User: How does an antibody grip a surface where acidic side chains lie beside exposed hydrophobic ones? The target is a DUF2442 domain-containing protein from Clostridia, and the binder is an Fv.

Target: MIHMVPRPKEVKALEDYCLQVFFENGETKIYDMSALLEMPFYSKLKNKSLFNTVKVKDITLEWATGQDICPDELYNNSRSF

Starting design: VH: QVQLVQSGAEVKKPGSSVKVSCKASGGTFSNYVISWVRQAPGQGLEWMGWIIPRNGKTNYAQKFQGRVIITADESSNTAYMELNSLKSEDTAVYYCAKDRVIKTVDGGLLYLWYFDIWGQGTMVTVSS VL: DIVLTQTPLSLPVSLGDQASISCRSSQSALDSFGRLLLHWYLQKPGQSPKLLIYKVFLLASGVPDRFSGSGSGTDFTLKISRVEAEDLGVYFCSQVNDDGLITFGAGTKLELK

Reply: It must find partners for the charges it buries while covering the nonpolar surface. All structures and outcomes here are computed, and none is confirmed by experiment. Binder residues carry HC or LC, for heavy or light chain, and unprefixed residues are the target's. Numbering is sequential along each chain. Each candidate is built on and compared with the reference, the best design so far.

User: What happens to affinity with arginine in place of LC Phe57?

Reply: Predicted affinity falls sharply. The CDR-L2 phenylalanine rests against helix residues Ala35 and Glu38. Arginine could in principle pair with the glutamate, but no reliable complex emerges, suggesting that nonpolar contact matters more here.

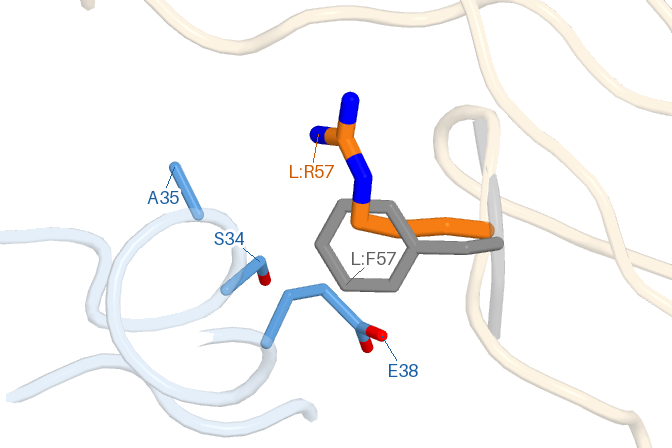
Arginine (orange) in place of LC Phe57 (gray), with the target's Ser34, Ala35 and Glu38 in blue. Dashes in these pictures mark polar contacts in a single prediction; only those that persist from model to model count as bonds in the text.

User: Is binding worse or better with glutamate in place of HC Lys103 and tyrosine in place of HC Leu110?

Reply: Better, as predicted for the pair, and this becomes the reference. In CDR-H3, HC 103 only grazes the target before and after. HC Leu110 also makes little contact, whereas tyrosine lies against Leu14, Asp16, Cys18, Ile30 and Phe81 and hydrogen-bonds to Asp16. The binder shifts, bringing LC Phe33 onto Ile30 and Phe81 and parting HC Arg100 from Asp16. A ring with a polar tip plausibly suits this mixed patch, though neither edit is tested alone.

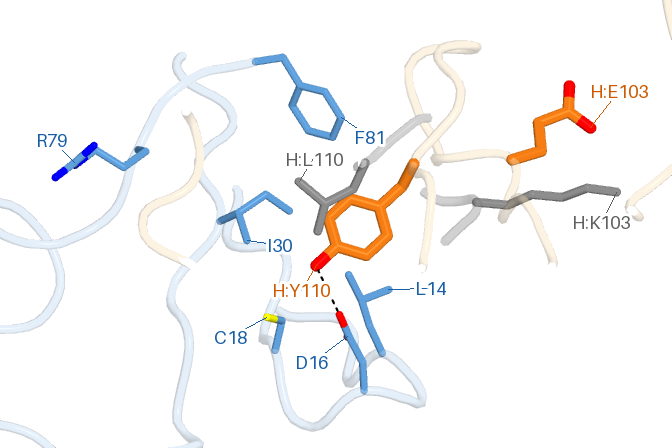
Tyrosine in place of HC Leu110 and glutamate in place of HC Lys103, with Leu14, Asp16, Ile30 and Phe81.

User: Does histidine in place of HC Val105 make a stronger binder or a weaker one?

Reply: Neither; modelled binding is about equal, so valine stays. Both side chains touch Phe22, and the imidazole appears to add nothing.

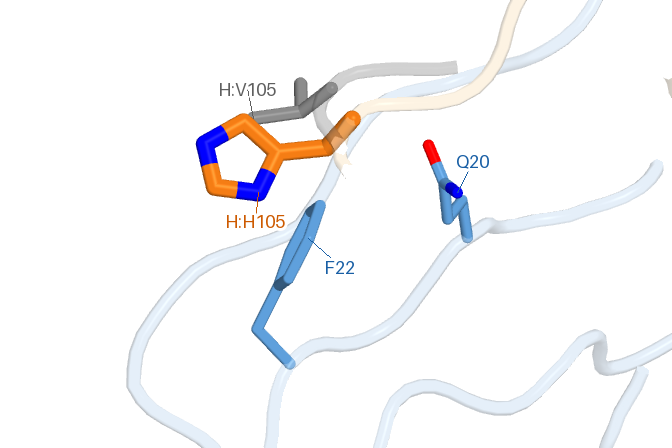
Histidine in place of HC Val105, with Gln20 and Phe22.

User: Can you tell whether binding gets worse or better with tyrosine in place of LC Phe57?

Reply: Worse, by prediction. Tyrosine keeps the Glu38 contact, reaches Lys46 and hydrogen-bonds to the Ser34 backbone. But the binder moves, and HC Tyr110 loses Leu14 and Asp16. Accommodating the hydroxyl may cost more than its bond returns.

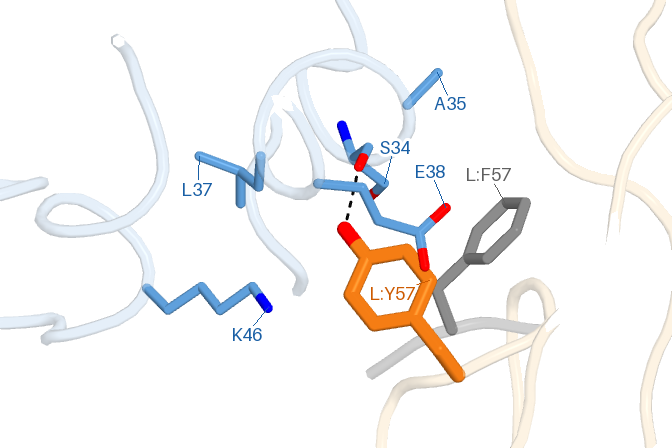
Tyrosine in place of LC Phe57, with Ser34, Glu38 and Lys46.

User: Up, down or flat: how does lysine in place of HC Arg100 affect binding?

Reply: Flat, as computed, so arginine stays. Lysine preserves the Glu15 salt bridge and touches Asp16. HC Tyr110 again loses Leu14 and Asp16, but HC Ile102 gains Leu14 and Cys18, perhaps compensating.

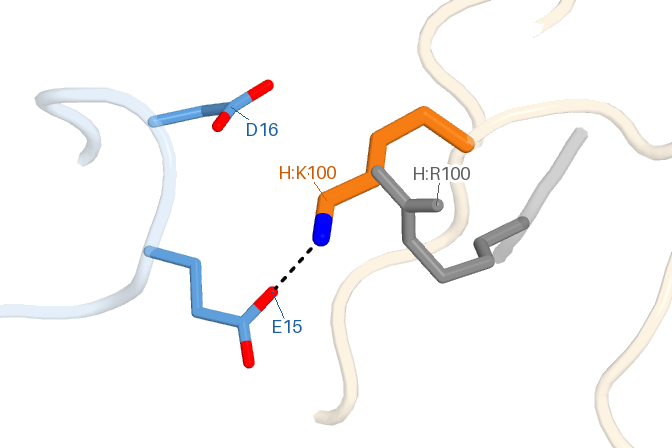
Lysine in place of HC Arg100, with Glu15 and Asp16, the old binder overlaid on the new pose.

User: Is complex formation favoured or disfavoured by asparagine in place of LC Leu37 and phenylalanine in place of LC Tyr54?

Reply: Disfavoured, in the prediction. Either ring at framework position LC 54 touches Asp16, and neither residue at LC 37 holds a steady target contact. Still, the pose changes and HC Tyr110 leaves Leu14 and Asp16. The leucine might support CDR-L1, but the two effects cannot be separated.

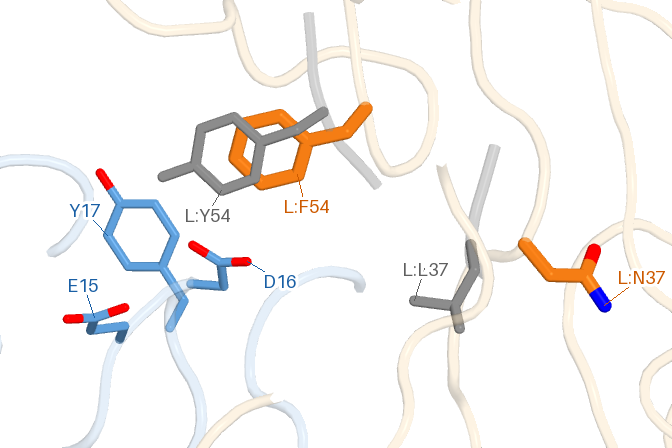
Phenylalanine in place of LC Tyr54 and asparagine in place of LC Leu37, with Glu15, Asp16 and Tyr17.

User: What happens to affinity with isoleucine in place of LC Arg35 and tryptophan in place of LC Phe57?

Reply: Predicted affinity falls. The CDR-L1 arginine forms a salt bridge with Asp16 and lies against Cys18 and Asp32, while isoleucine only brushes Asp32 and Arg79. Tryptophan adds Leu37, Lys46 and a hydrogen bond to Glu38, apparently too little to offset the lost charge pair and altered pose.

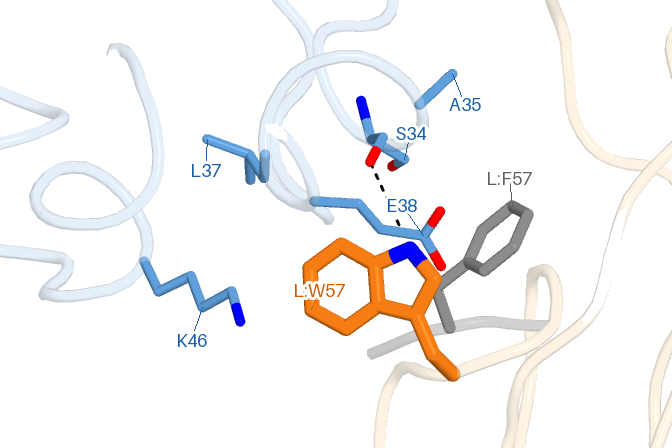
Tryptophan in place of LC Phe57, with Ser34, Leu37, Glu38 and Lys46.

User: Is binding worse or better with serine in place of HC Arg54?

Reply: Worse, as modelled. Neither residue at this CDR-H2 position steadily touches the target, so the contacts leave the loss unexplained.

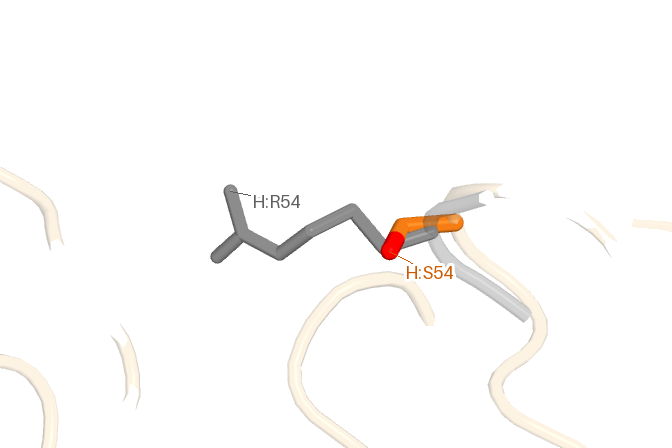
Serine in place of HC Arg54, the old binder overlaid on the new pose, with no target residue near enough to draw.

User: Do methionine in place of HC Tyr110 and arginine in place of LC Leu58 make a stronger binder or a weaker one?

Reply: A much weaker one is predicted, with no dependable binding geometry. Methionine lacks the ring and the hydroxyl that bonds to Asp16, and arginine puts a charge where leucine meets Tyr17. Either or both could be responsible.

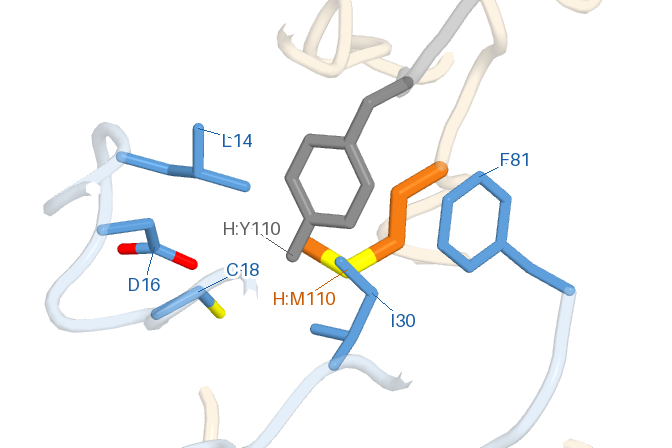
Methionine in place of HC Tyr110, with Leu14, Asp16, Cys18, Ile30 and Phe81.

User: Does binding get worse or better with phenylalanine in place of LC Tyr54 and asparagine in place of LC Asp99?

Reply: Better, by prediction, and both edits enter the reference. Phenylalanine keeps Asp16 and adds Tyr17, while HC Tyr114 gains Asp16 and HC Val105 loses Phe22. LC 99, in CDR-L3, makes no lasting contact either way, though shedding a negative charge may help against an acidic site. The same phenylalanine appears in an earlier losing pair, so it cannot take sole credit.

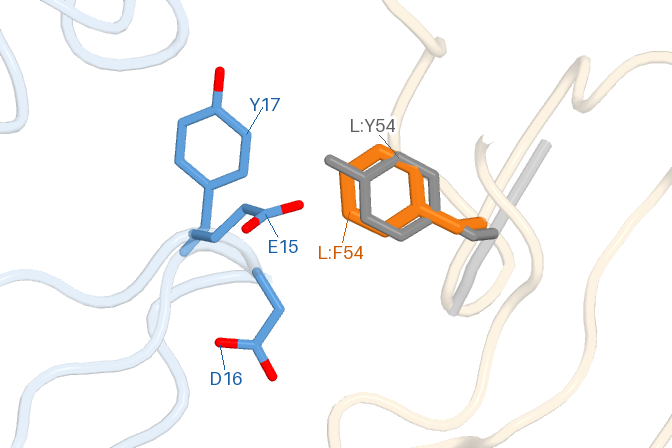
Phenylalanine in place of LC Tyr54, with Glu15, Asp16 and Tyr17.

User: Up, down or flat: how does isoleucine in place of LC Arg35 affect binding on its own?

Reply: Far down, as computed. The Asp16 salt bridge and the contacts with Cys18 and Asp32 give way to a contact with Arg79, and HC Tyr110 slips off Leu14 and Asp16. This suggests that the acidic loop wants a long, positive partner here.

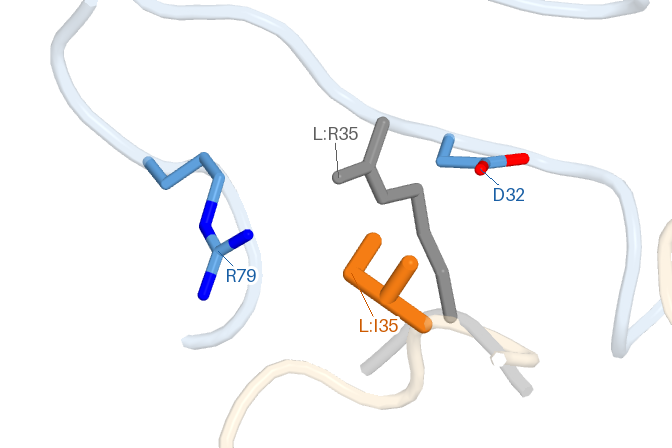
Isoleucine in place of LC Arg35, with Asp32 and Arg79, the old binder overlaid on the new pose.

User: Is complex formation favoured or disfavoured by aspartate in place of HC Asn55?

Reply: Strongly disfavoured, in the prediction. Neither residue engages the target steadily, yet the binder shifts and HC Tyr110 loses Leu14 and Asp16. Long-range repulsion is possible, but no direct contact explains it.

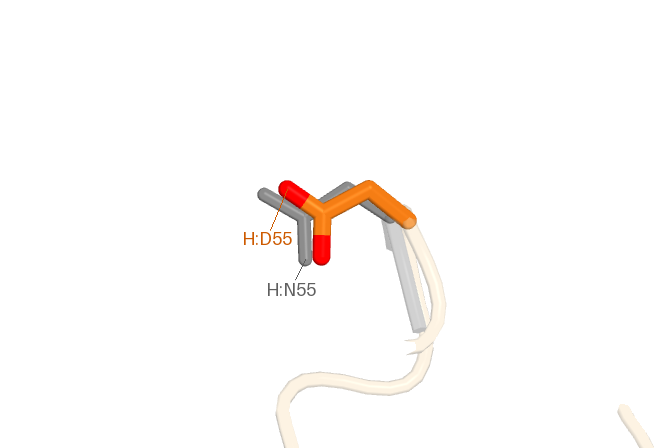
Aspartate in place of HC Asn55, the old binder overlaid on the new pose, with no target residue near enough to draw.

User: What happens to affinity when the current reference takes isoleucine in place of LC Arg35 and tryptophan in place of LC Phe57?

Reply: Predicted affinity falls steeply. Tryptophan extends beyond Glu38 to Leu37 and Lys46, but LC 35 loses its salt bridge to Asp16 and HC Tyr110 its hydrogen bond. The larger ring does not rescue the isoleucine edit.

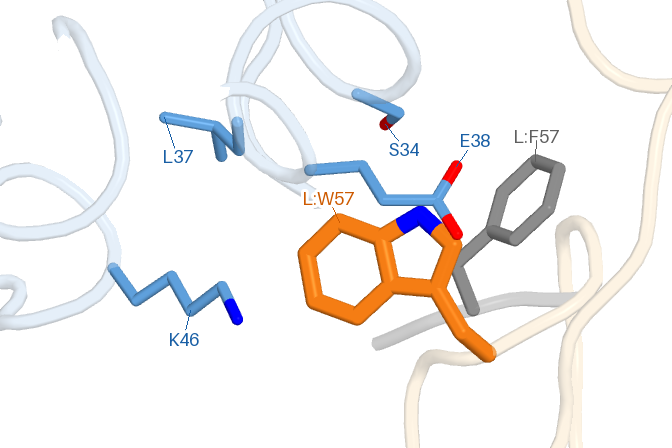
Tryptophan in place of LC Phe57, with Leu37, Glu38 and Lys46.

User: Is binding worse or better with arginine in place of HC Leu112 and tryptophan in place of LC Lys55?

Reply: Far worse, as modelled, with no convincing complex. The lysine bridges Asp16 and Asp32 and hydrogen-bonds to the Asp16 backbone, a network that bulky, neutral tryptophan cannot reproduce. Arginine may also crowd the space where leucine meets Glu15 and Asp16. Each edit's share is unknown.

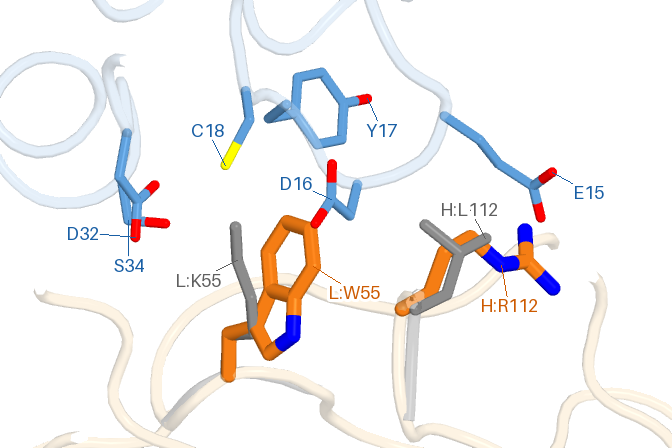
Tryptophan in place of LC Lys55 and arginine in place of HC Leu112, overlaid on the earlier pose, with Glu15, Asp16 and Asp32.

User: Does isoleucine in place of HC Arg54 make a stronger binder or a weaker one?

Reply: A much weaker one is expected. The position still lacks a steady target contact, but the binder moves and HC Tyr110 loses Leu14 and Asp16. Serine and isoleucine both remove a positive charge, so distant electrostatics or loop shape may matter.

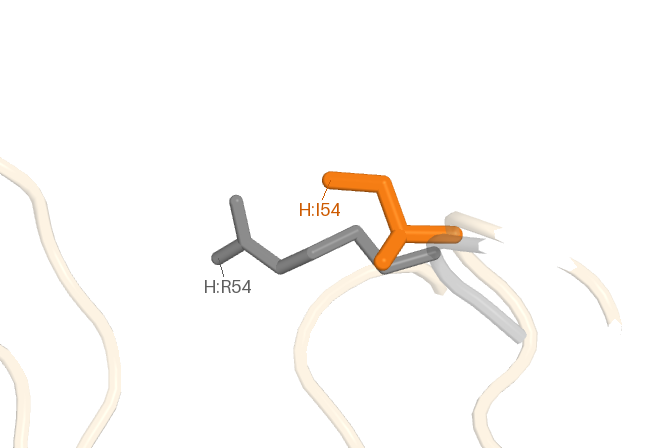
Isoleucine in place of HC Arg54, the old binder overlaid on the new pose, with no target residue near enough to draw.

User: Does binding get worse or better with leucine in place of LC Phe57?

Reply: Better, by prediction, and the edit is kept. Leucine retains Glu38 and adds Ser34. A compact nonpolar side chain seems to fit this helix better than a ring or a charge.

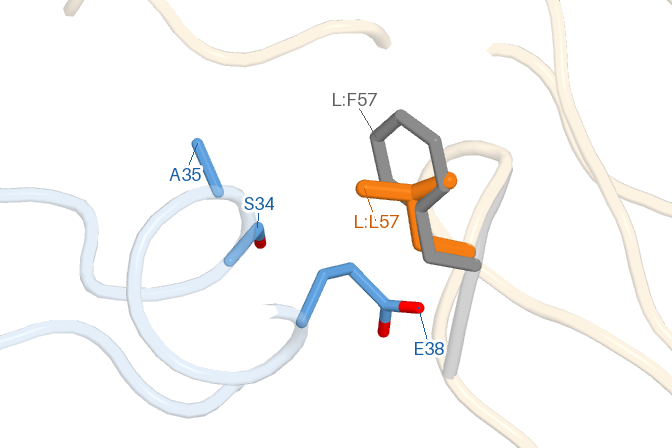
Leucine in place of LC Phe57, with Ser34, Ala35 and Glu38.

User: Which design is best overall?

Reply: That candidate, which is predicted to bind far better than the start. It carries HC Glu103, HC Tyr110, LC Phe54, LC Leu57 and LC Asn99.

Final design: VH: QVQLVQSGAEVKKPGSSVKVSCKASGGTFSNYVISWVRQAPGQGLEWMGWIIPRNGKTNYAQKFQGRVIITADESSNTAYMELNSLKSEDTAVYYCAKDRVIETVDGGLYYLWYFDIWGQGTMVTVSS VL: DIVLTQTPLSLPVSLGDQASISCRSSQSALDSFGRLLLHWYLQKPGQSPKLLIFKVLLLASGVPDRFSGSGSGTDFTLKISRVEAEDLGVYFCSQVNDNGLITFGAGTKLELK

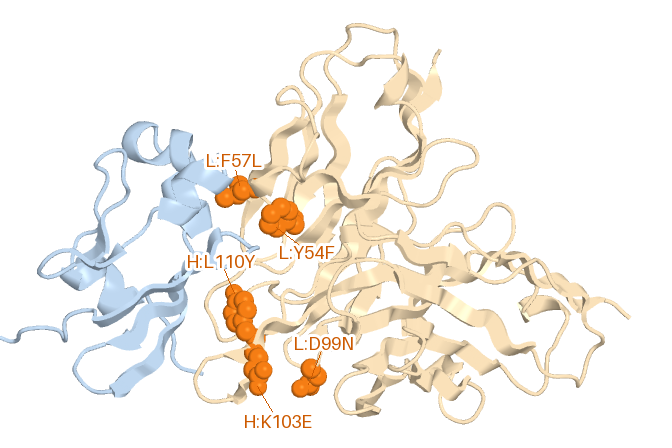
The final complex, with the target pale blue, the binder pale orange and side chains that differ from the start as orange spheres.

User: What does this target want from a binder?

Reply: The predictions favour positive partners for its acids: LC Arg35 at Asp16, LC Lys55 between Asp16 and Asp32, and arginine or lysine at HC 100 for Glu15. They favour aromatic cover for the hydrophobic patch, with HC Tyr110 spanning Leu14, Ile30 and Phe81 while bonding to Asp16, and LC Phe33 alongside. Nonpolar side chains complete the interface, with LC Phe54 and LC Leu58 on Tyr17, and LC Leu57 against the helix.

They argue against arginine or larger rings at LC 57, and against trading the salt-bridging residues for hydrophobic ones. Even away from direct contact, they disfavour losing HC Arg54 or adding an acid at HC 55.